An arginine, long, flexible and positively charged, stood in a loop of the target, a DUF433 domain-containing protein, and offered a partner both a charged tip and a greasy stem. The binder was an antibody Fv, with VH and VL each numbered sequentially along the chain. Every structure and outcome here came from prediction rather than experiment.

Target sequence: MNNITIDPTIRFGKPTIKGTRITVEEVIGALAGGMDFAEITKEYGLTKNQILFAVKYVAGWMQGEVTQKYEMLARC

Starting design: VH: EVQLVQSGGDLVQPGGSLRLSCAVSGFIVSEYEPTWVRQAPGRGLEWVSLIDHDGGTAYADSVKGRFTISRDNSKNTLYLQMNSLRVEDTAVYYCARLPINGKKEDDEDYWGQGTLVTVSS VL: DIQMTQSPSALSASVGDRVTITCQASQDVGNFLNWYQQKPGKAPKLLIYDAKKLETGVPSRFSGGGSGTDFTFTISSLQPEDIATYYCHQDYKDPSTFGQGTKVELK

A model of the two together, with the target as the first chain:
Amino acid sequence: MNNITIDPTIRFGKPTIKGTRITVEEVIGALAGGMDFAEITKEYGLTKNQILFAVKYVAGWMQGEVTQKYEMLARC
Amino acid sequence: EVQLVQSGGDLVQPGGSLRLSCAVSGFIVSEYEPTWVRQAPGRGLEWVSLIDHDGGTAYADSVKGRFTISRDNSKNTLYLQMNSLRVEDTAVYYCARLPINGKKEDDEDYWGQGTLVTVSS
Amino acid sequence: DIQMTQSPSALSASVGDRVTITCQASQDVGNFLNWYQQKPGKAPKLLIYDAKKLETGVPSRFSGGGSGTDFTFTISSLQPEDIATYYCHQDYKDPSTFGQGTKVELK
Repeated sequence: MNNITIDPTIRFGKPTIKGTRITVEEVIGALAGGMDFAEITKEYGLTKNQILFAVKYVAGWMQGEVTQKYEMLARC
Repeated sequence: EVQLVQSGGDLVQPGGSLRLSCAVSGFIVSEYEPTWVRQAPGRGLEWVSLIDHDGGTAYADSVKGRFTISRDNSKNTLYLQMNSLRVEDTAVYYCARLPINGKKEDDEDYWGQGTLVTVSS
Repeated sequence: DIQMTQSPSALSASVGDRVTITCQASQDVGNFLNWYQQKPGKAPKLLIYDAKKLETGVPSRFSGGGSGTDFTFTISSLQPEDIATYYCHQDYKDPSTFGQGTKVELK
């Protein structure tokens, strides 16, 4: 899904939520720092779905890493 | 209290170099994305450069390759190194902290007093 | 680069008049549009951010409107202290860019 933008003219090409300049890293950092969704909505002006786009993006990276690891083991 | 105190403006010849300084108090420069904005006499505002908290830099095409933004975190000071100066670089230069859109708690602007750079033969 | 075009470049109005300035972006900037006021010899001052939001301490006679590519700035009842040059500014994409400015003068 194209809910995340990677554009070198926005935040130096860091992944951002489409239509914003808020980075995935900033959203994940806010959650890790203990902010809940309501606080992030107030701070960044993001909807619940936009916060979840950031979370899903990171989760997708994790799944890709796991898949690649299993492919390596199958070759051995 | 936030203050941005500028220095380093001068009269220089075309092809010369100059370094502008912006000493900051009231916030930590490395936690924000401070910016240089210039205004030629009788003209509008022109964004010049920005440095983000990770040290990433961006420049207007008109200055790219000639100007370098930097900061010294130990002095809480922002710099603009200007090389290969041209007559069209003549302007009042402002350092600023501008709001980052999409963050409601960062909605205030702060500006230095401006410093004049004149490039003339 | 995103070009910002203001209209008009200058205007004259009387105290109490409604003043409207428009700003057009060459590409969609969402709500990432700010309005600055600048008086001669002074640094600019932010009035409106995120297209429509008033900065703290800004009088309610100032307002912003629009989104995407077409934006408006309105002074509902011009006061003598509002004589200044006004700039729109997009901060969606680098480089951020300013409009050419609109000089507001007393008639």

The starting design served as the first baseline, meaning the best design so far, on which each trial was built and against which it was judged.

The first trial made VH D52E in CDR-H2. Asp52 had no contacts to assign, because the starting design could not be placed reliably on the target. Carrying D52E, the binder was probably weaker than the baseline. Its placement stayed uncertain, so no contact could explain the difference.

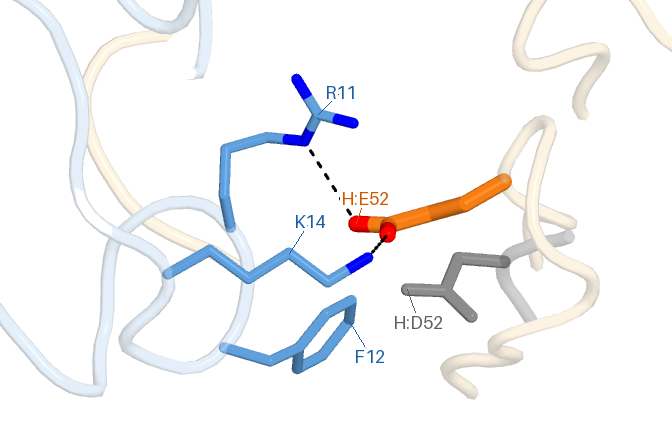
VH D52E is shown near target Arg11, Phe12 and Lys14, with the old side chain gray, the new one orange and target residues blue. Throughout, dashed lines are the polar contacts of just the one model drawn; the text counts only contacts that most of the models share.

Next came VL G30Y in CDR-L1, where Gly30 likewise had no dependable contacts. In the G30Y variant, predicted recognition of the target was greatly improved. The complex now took a definite pose, with Tyr30 lying against target Gly19. Glycine leaves the backbone exposed, and a flat ring plausibly found a good resting surface there. This design became the baseline.

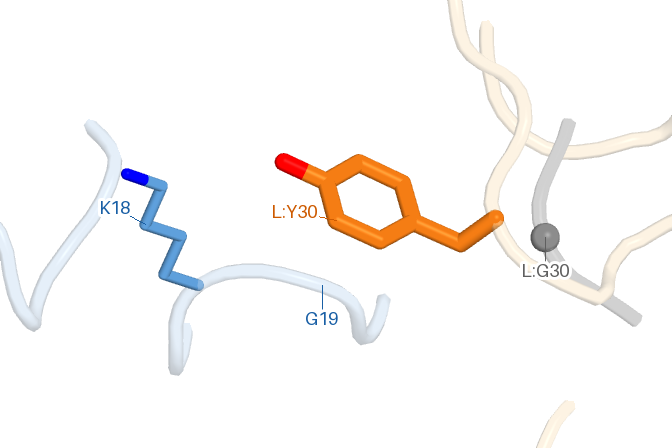
VL G30Y is shown with target Lys18 and Gly19.

VL Y92L altered CDR-L3, where Tyr92 rested on target Ile10 and made a backbone hydrogen bond to target Arg21. Bearing this substitution, the binder was predicted to bind less strongly. Leu92 kept both interactions, but VH Asn101 lost its packing on Arg21 and VL Asp94 its packing on target Thr9. The ring may have helped seat the surrounding loops.

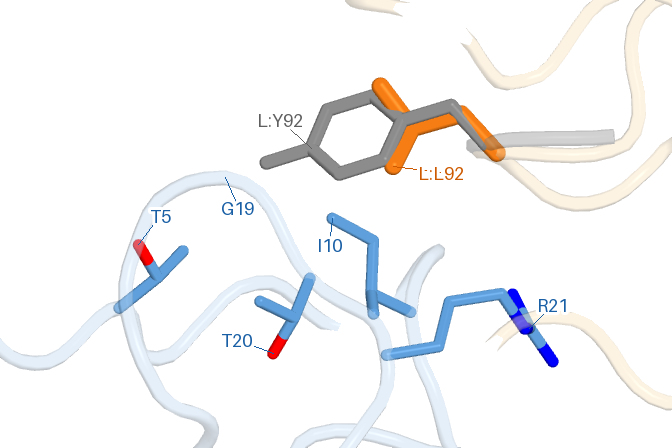
VL Y92L is shown with target Ile10, Gly19, Thr20 and Arg21.

The following trial, VH N101S, shortened a CDR-H3 residue that lay against target Arg21. With N101S, the modelled interaction was essentially undisturbed. Ser101 made no lasting contact with the target, which suggested that the asparagine's packing had contributed little. The baseline stayed, as it did after every tie.

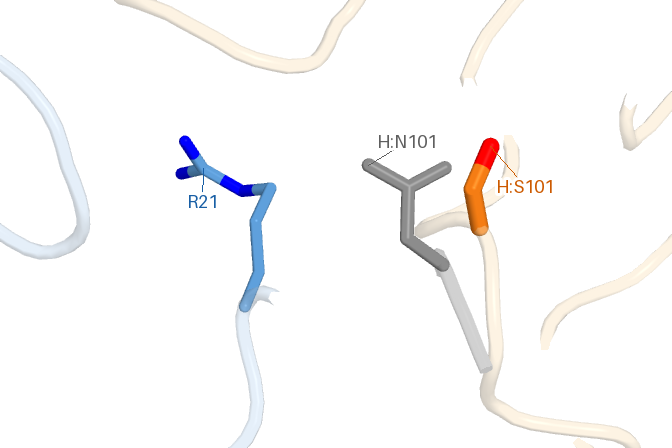
VH N101S is shown with target Arg21.

VL K93Q replaced a CDR-L3 lysine that formed a salt bridge with target Asp7 and leaned on Ile10. The predicted effect on binding was unfavorable. Gln93 packed against target Thr9 and Ile10, but the salt bridge was gone, and VL Asp94 again lost its packing on Thr9. Either loss could have contributed.

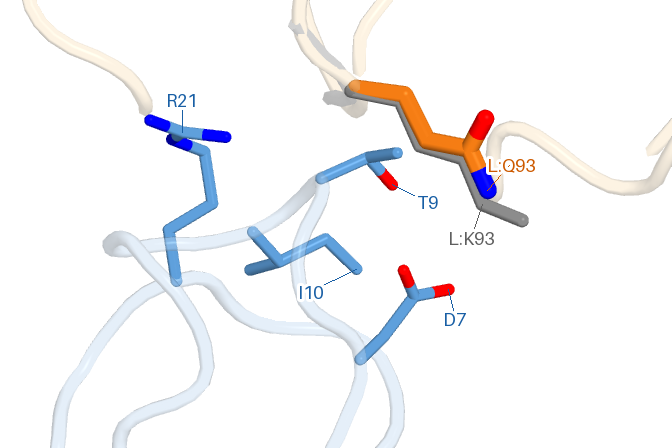
VL K93Q is shown with target Asp7, Thr9, Ile10 and Arg21.

In CDR-H2, VH G56S added a side chain where glycine only grazed target Phe12. Computed binding under G56S was about preserved. Ser56 did settle against the phenyl ring, but a small polar group probably covered too little of it to matter.

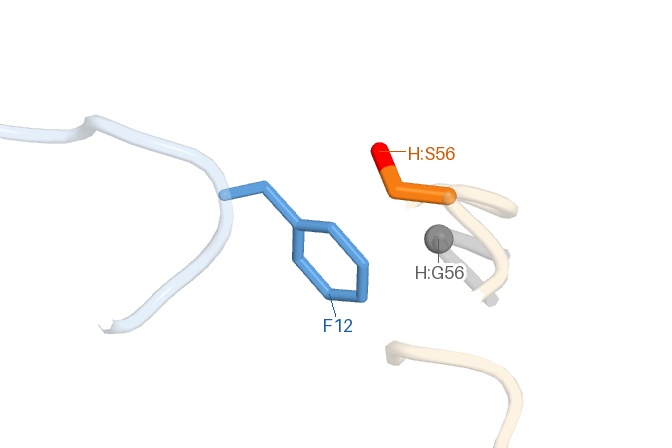
VH G56S is shown with target Phe12.

One trial combined VH D54Q and VH K103N. Asp54, in CDR-H2, formed a salt bridge with target Lys14, while Lys103, in CDR-H3, lay against Tyr44 in a target helix. Carrying both, the binder was probably weaker than the baseline. Gln54 made only a hydrogen bond to Lys14, and Asn103 merely brushed target Glu43. The lost charge pair was a plausible cause, although the mutations were not separated.

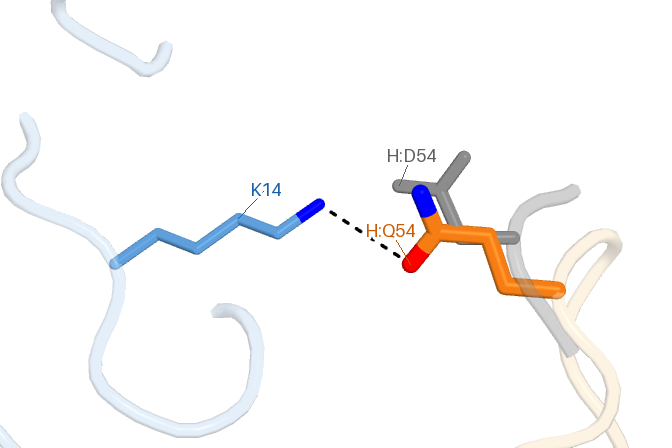
VH D54Q is shown with target Lys14.

VL Y92N returned to the tyrosine that touched target Ile10 and hydrogen-bonded through the backbone to Arg21. In this variant, predicted recognition was far poorer than in the baseline. The binder no longer had a reliable pose. Leucine had at least maintained the contact with Ile10, so a short polar amide seemed particularly ill suited to this hydrophobic neighbor.

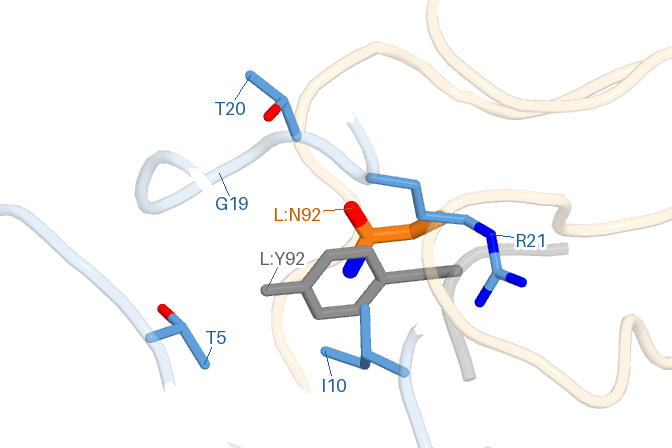
VL Y92N, laid onto the earlier design's pose, is shown with target Ile10, Gly19, Thr20 and Arg21.

VH G56R and VH I100R were then tried together. Gly56 scarcely reached target Phe12, and Ile100, in CDR-H3, had no consistent target contact. Bearing these substitutions, the binder was expected to bind more strongly. Arg56 packed against Phe12, as arginine often does with aromatic rings. VH Leu50 also reached Phe12, and VH Lys104 gained a hydrogen bond between its backbone and that of target Glu43.

These gains apparently outweighed the drawbacks: Arg56 sat near the positive target Lys14, Arg100 sat near target Arg21, and VL Asp94 lost its salt bridge to Arg21. Neither mutation could be credited alone, and both entered the baseline.

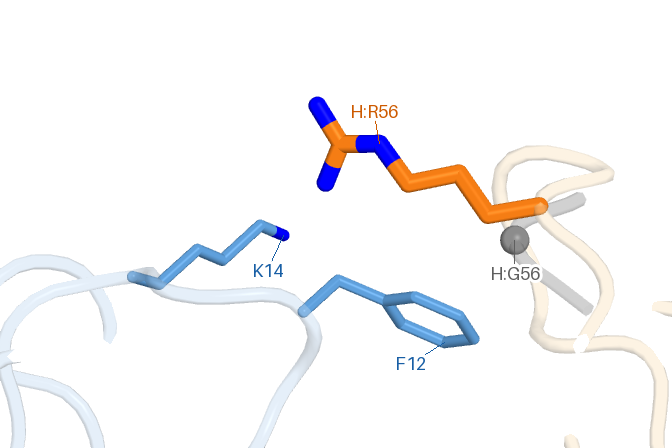
VH G56R is shown with target Phe12 and Lys14.

Another pair was VH H53W in CDR-H2 and VH G102Q in CDR-H3. His53 lightly touched target Arg11, and Gly102 skimmed target Ile22, Glu43 and Tyr44. With both mutations, the modelled interaction was about as strong as before. Trp53 lay against Arg11, while Gln102 packed against and hydrogen-bonded to Arg11 and Arg21. However, VH Glu33 lost its salt bridge to Arg11, so the new contacts may simply have replaced an old one.

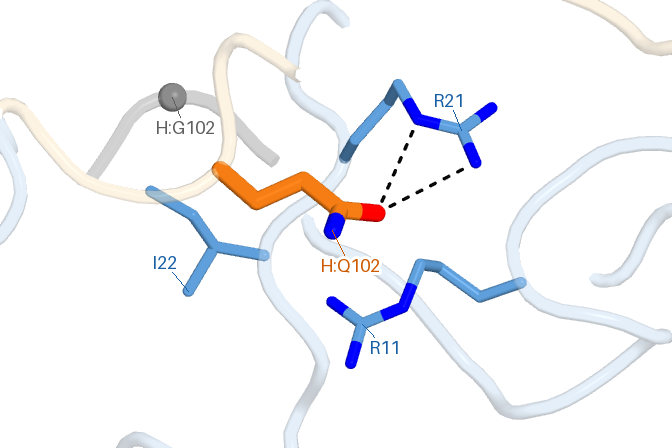
VH G102Q is shown with target Arg11, Arg21 and Ile22.

VL Y92L was tested again on the updated baseline, where Tyr92 still met target Ile10 and kept its backbone bond to Arg21. The predicted effect was unfavorable. Leu92 again retained both, but this time the backbone bond between VH Lys104 and target Glu43 disappeared. A repeated penalty with losses elsewhere supported the idea that the tyrosine steadied the wider interface.

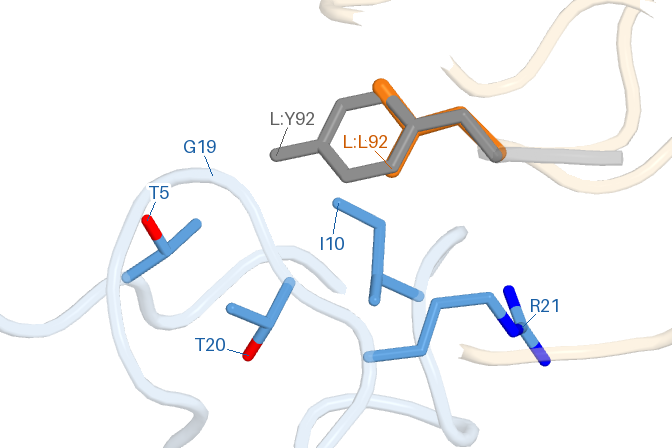
VL Y92L is shown with target Ile10, Gly19, Thr20 and Arg21.

VL Y30L and VL Y92M exchanged the tyrosine on target Gly19 and the tyrosine at Ile10 and Arg21 for aliphatic residues. Predicted binding under this pair was impaired. Leu30 still covered Gly19, whereas Met92 kept the backbone bond but let go of Ile10. VH Arg100 gained a backbone hydrogen bond to Arg21 and VH Lys103 reached target Ile22, evidently without compensating. The result fitted a preference for tyrosine at VL 92, but left the effect of Leu30 unresolved.

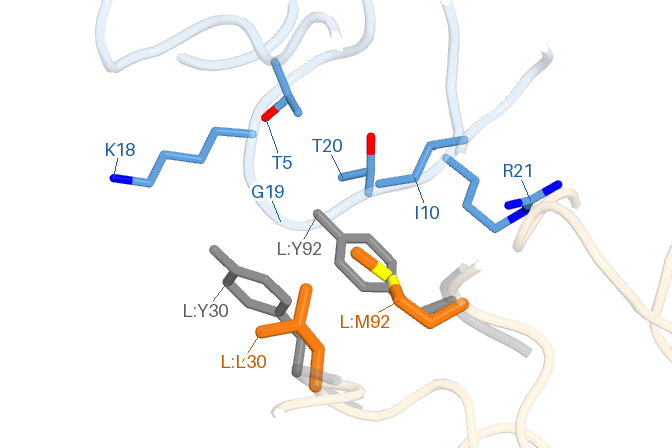
VL Y92M and Y30L are shown with target Ile10, Lys18, Gly19, Thr20 and Arg21.

VL K93T revisited the lysine that paired with target Asp7 and touched Ile10. Carrying K93T, the binder was probably little different from the baseline. Thr93 packed on target Thr9 instead, while VH Glu33 lost its salt bridge to target Arg11 and VH Lys104 its backbone bond to Glu43. The contacts did not explain why these losses were tolerated. Since threonine, like glutamine, gave up the Asp7 salt bridge, that bridge could not be called essential.

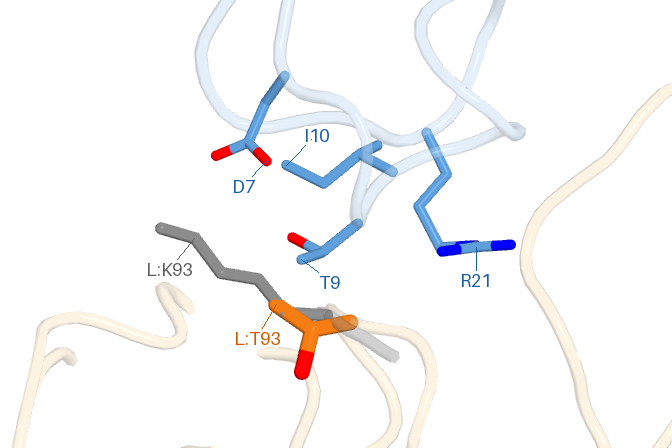
VL K93T is shown with target Asp7, Thr9, Ile10 and Arg21.

VH N101D was paired with VL Y30F. In this baseline Asn101 rested on target Arg11, and Tyr30 on Gly19. In the double variant, predicted recognition was roughly equal to that of the baseline. Asp101 kept its packing and formed salt bridges with Arg11 and Arg21, but VH Glu33 lost its own to Arg11, perhaps an even exchange. Phe30 lay against target Lys18 and Gly19, hinting that the ring mattered more than the hydroxyl, though this mutation was not tested alone.

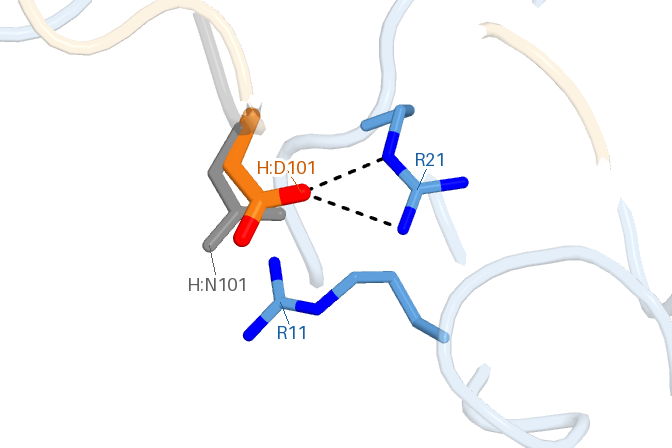
VH N101D is shown with target Arg11 and Arg21.

VH E105Y replaced a CDR-H3 glutamate that sat close to another negative charge, target Glu43. Bearing this substitution, the binder was predicted to bind with nearly unchanged strength. Tyr105 made only glancing contact with Glu43. Any repulsion had probably been mild, and the ring found little to rest on.

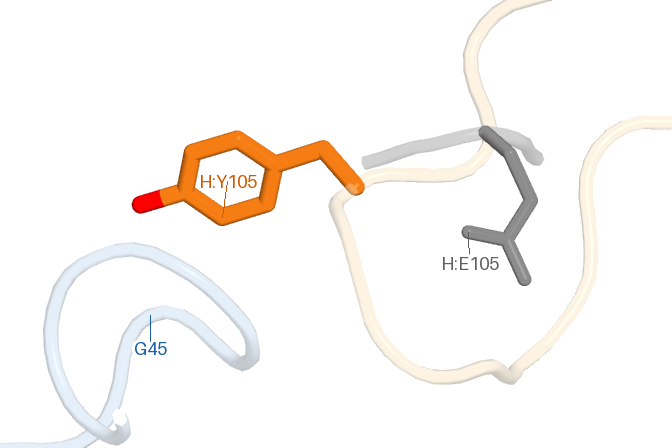
VH E105Y is shown with target Gly45, the old binder laid onto the new pose.

VH K103G removed the CDR-H3 side chain that lay against target Tyr44. Due to K103G, the modelled interaction was reinforced. Gly103 itself only skimmed target Arg11, Arg21 and Ile22, but its neighbors changed partners. VH Arg100 packed against Arg21, VH Gly102 made a backbone hydrogen bond to it, and VH Lys104 traded its backbone bond with Glu43 for a salt bridge. The VH Glu33 salt bridge to Arg11 and the VH Leu50 contact with Phe12 were lost.

Glycine's small size and backbone freedom likely let the loop settle around Arg21, which the asparagine tried earlier may not have allowed. The mutation joined the baseline.

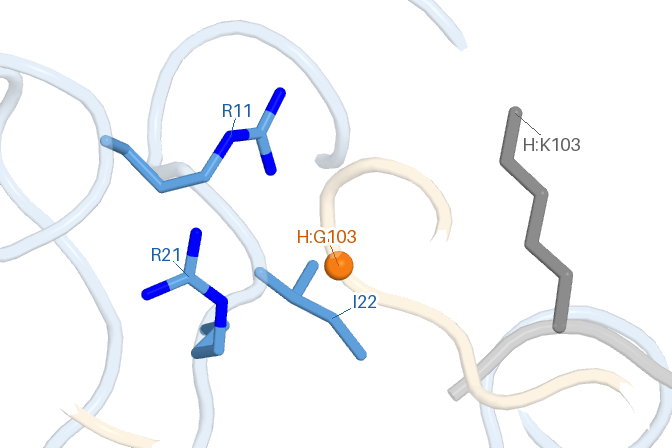
VH K103G is shown with target Arg11, Arg21 and Ile22, the old binder laid onto the new pose.

VL Y30E put a carboxylate in place of the ring resting on target Gly19. The predicted effect was strongly unfavorable. Glu30 still touched Gly19, but VH Gly102 lost its backbone bond to Arg21. A flexible, charged side chain was probably a poor cover for exposed backbone, and the disturbance seemed to extend into CDR-H3.

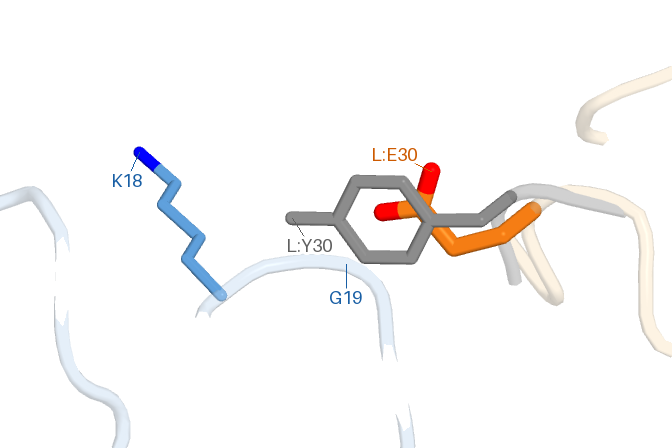
VL Y30E is shown with target Lys18 and Gly19.

The best design overall carried VL G30Y with VH G56R, I100R and K103G. It had a confidently modelled interface and was predicted to bind far better than the start.

Final design: VH: EVQLVQSGGDLVQPGGSLRLSCAVSGFIVSEYEPTWVRQAPGRGLEWVSLIDHDGRTAYADSVKGRFTISRDNSKNTLYLQMNSLRVEDTAVYYCARLPRNGGKEDDEDYWGQGTLVTVSS VL: DIQMTQSPSALSASVGDRVTITCQASQDVYNFLNWYQQKPGKAPKLLIYDAKKLETGVPSRFSGGGSGTDFTFTISSLQPEDIATYYCHQDYKDPSTFGQGTKVELK

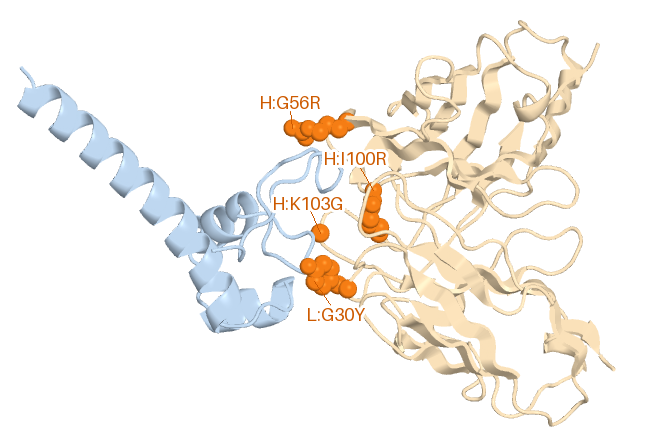
The final complex is shown with the target pale blue, the binder pale orange and side chains that differ from the start as orange spheres.

Taken together, the predictions favored a binder that surrounded target Arg21, using packing from VH Arg100, VL Phe32 and VL Tyr92, and backbone hydrogen bonds involving VH Gly102 and VL Tyr92. The clearest preferences were an aromatic ring at VL 30 over target Gly19, tyrosine at VL 92 against Ile10, and glycine at VH 103. Arginines at VH 56 and 100 were favored as a pair despite nearby positive charges, with Arg56 joining VH Asp52 and Ala58 around target Phe12. VH Lys104 met target Glu43 and Tyr44, VL Asp94 bonded to the backbone of Thr9, and VL Lys93 paired with Asp7, although threonine was tolerated in its place.

The predictions disfavored glycine or glutamate at VL 30, leucine and especially asparagine at VL 92, and glutamine at VL 93. They gave no reward for the substitutions tried at VH 101 and 105, and new contacts tended to pay off when the rest of the interface settled around them.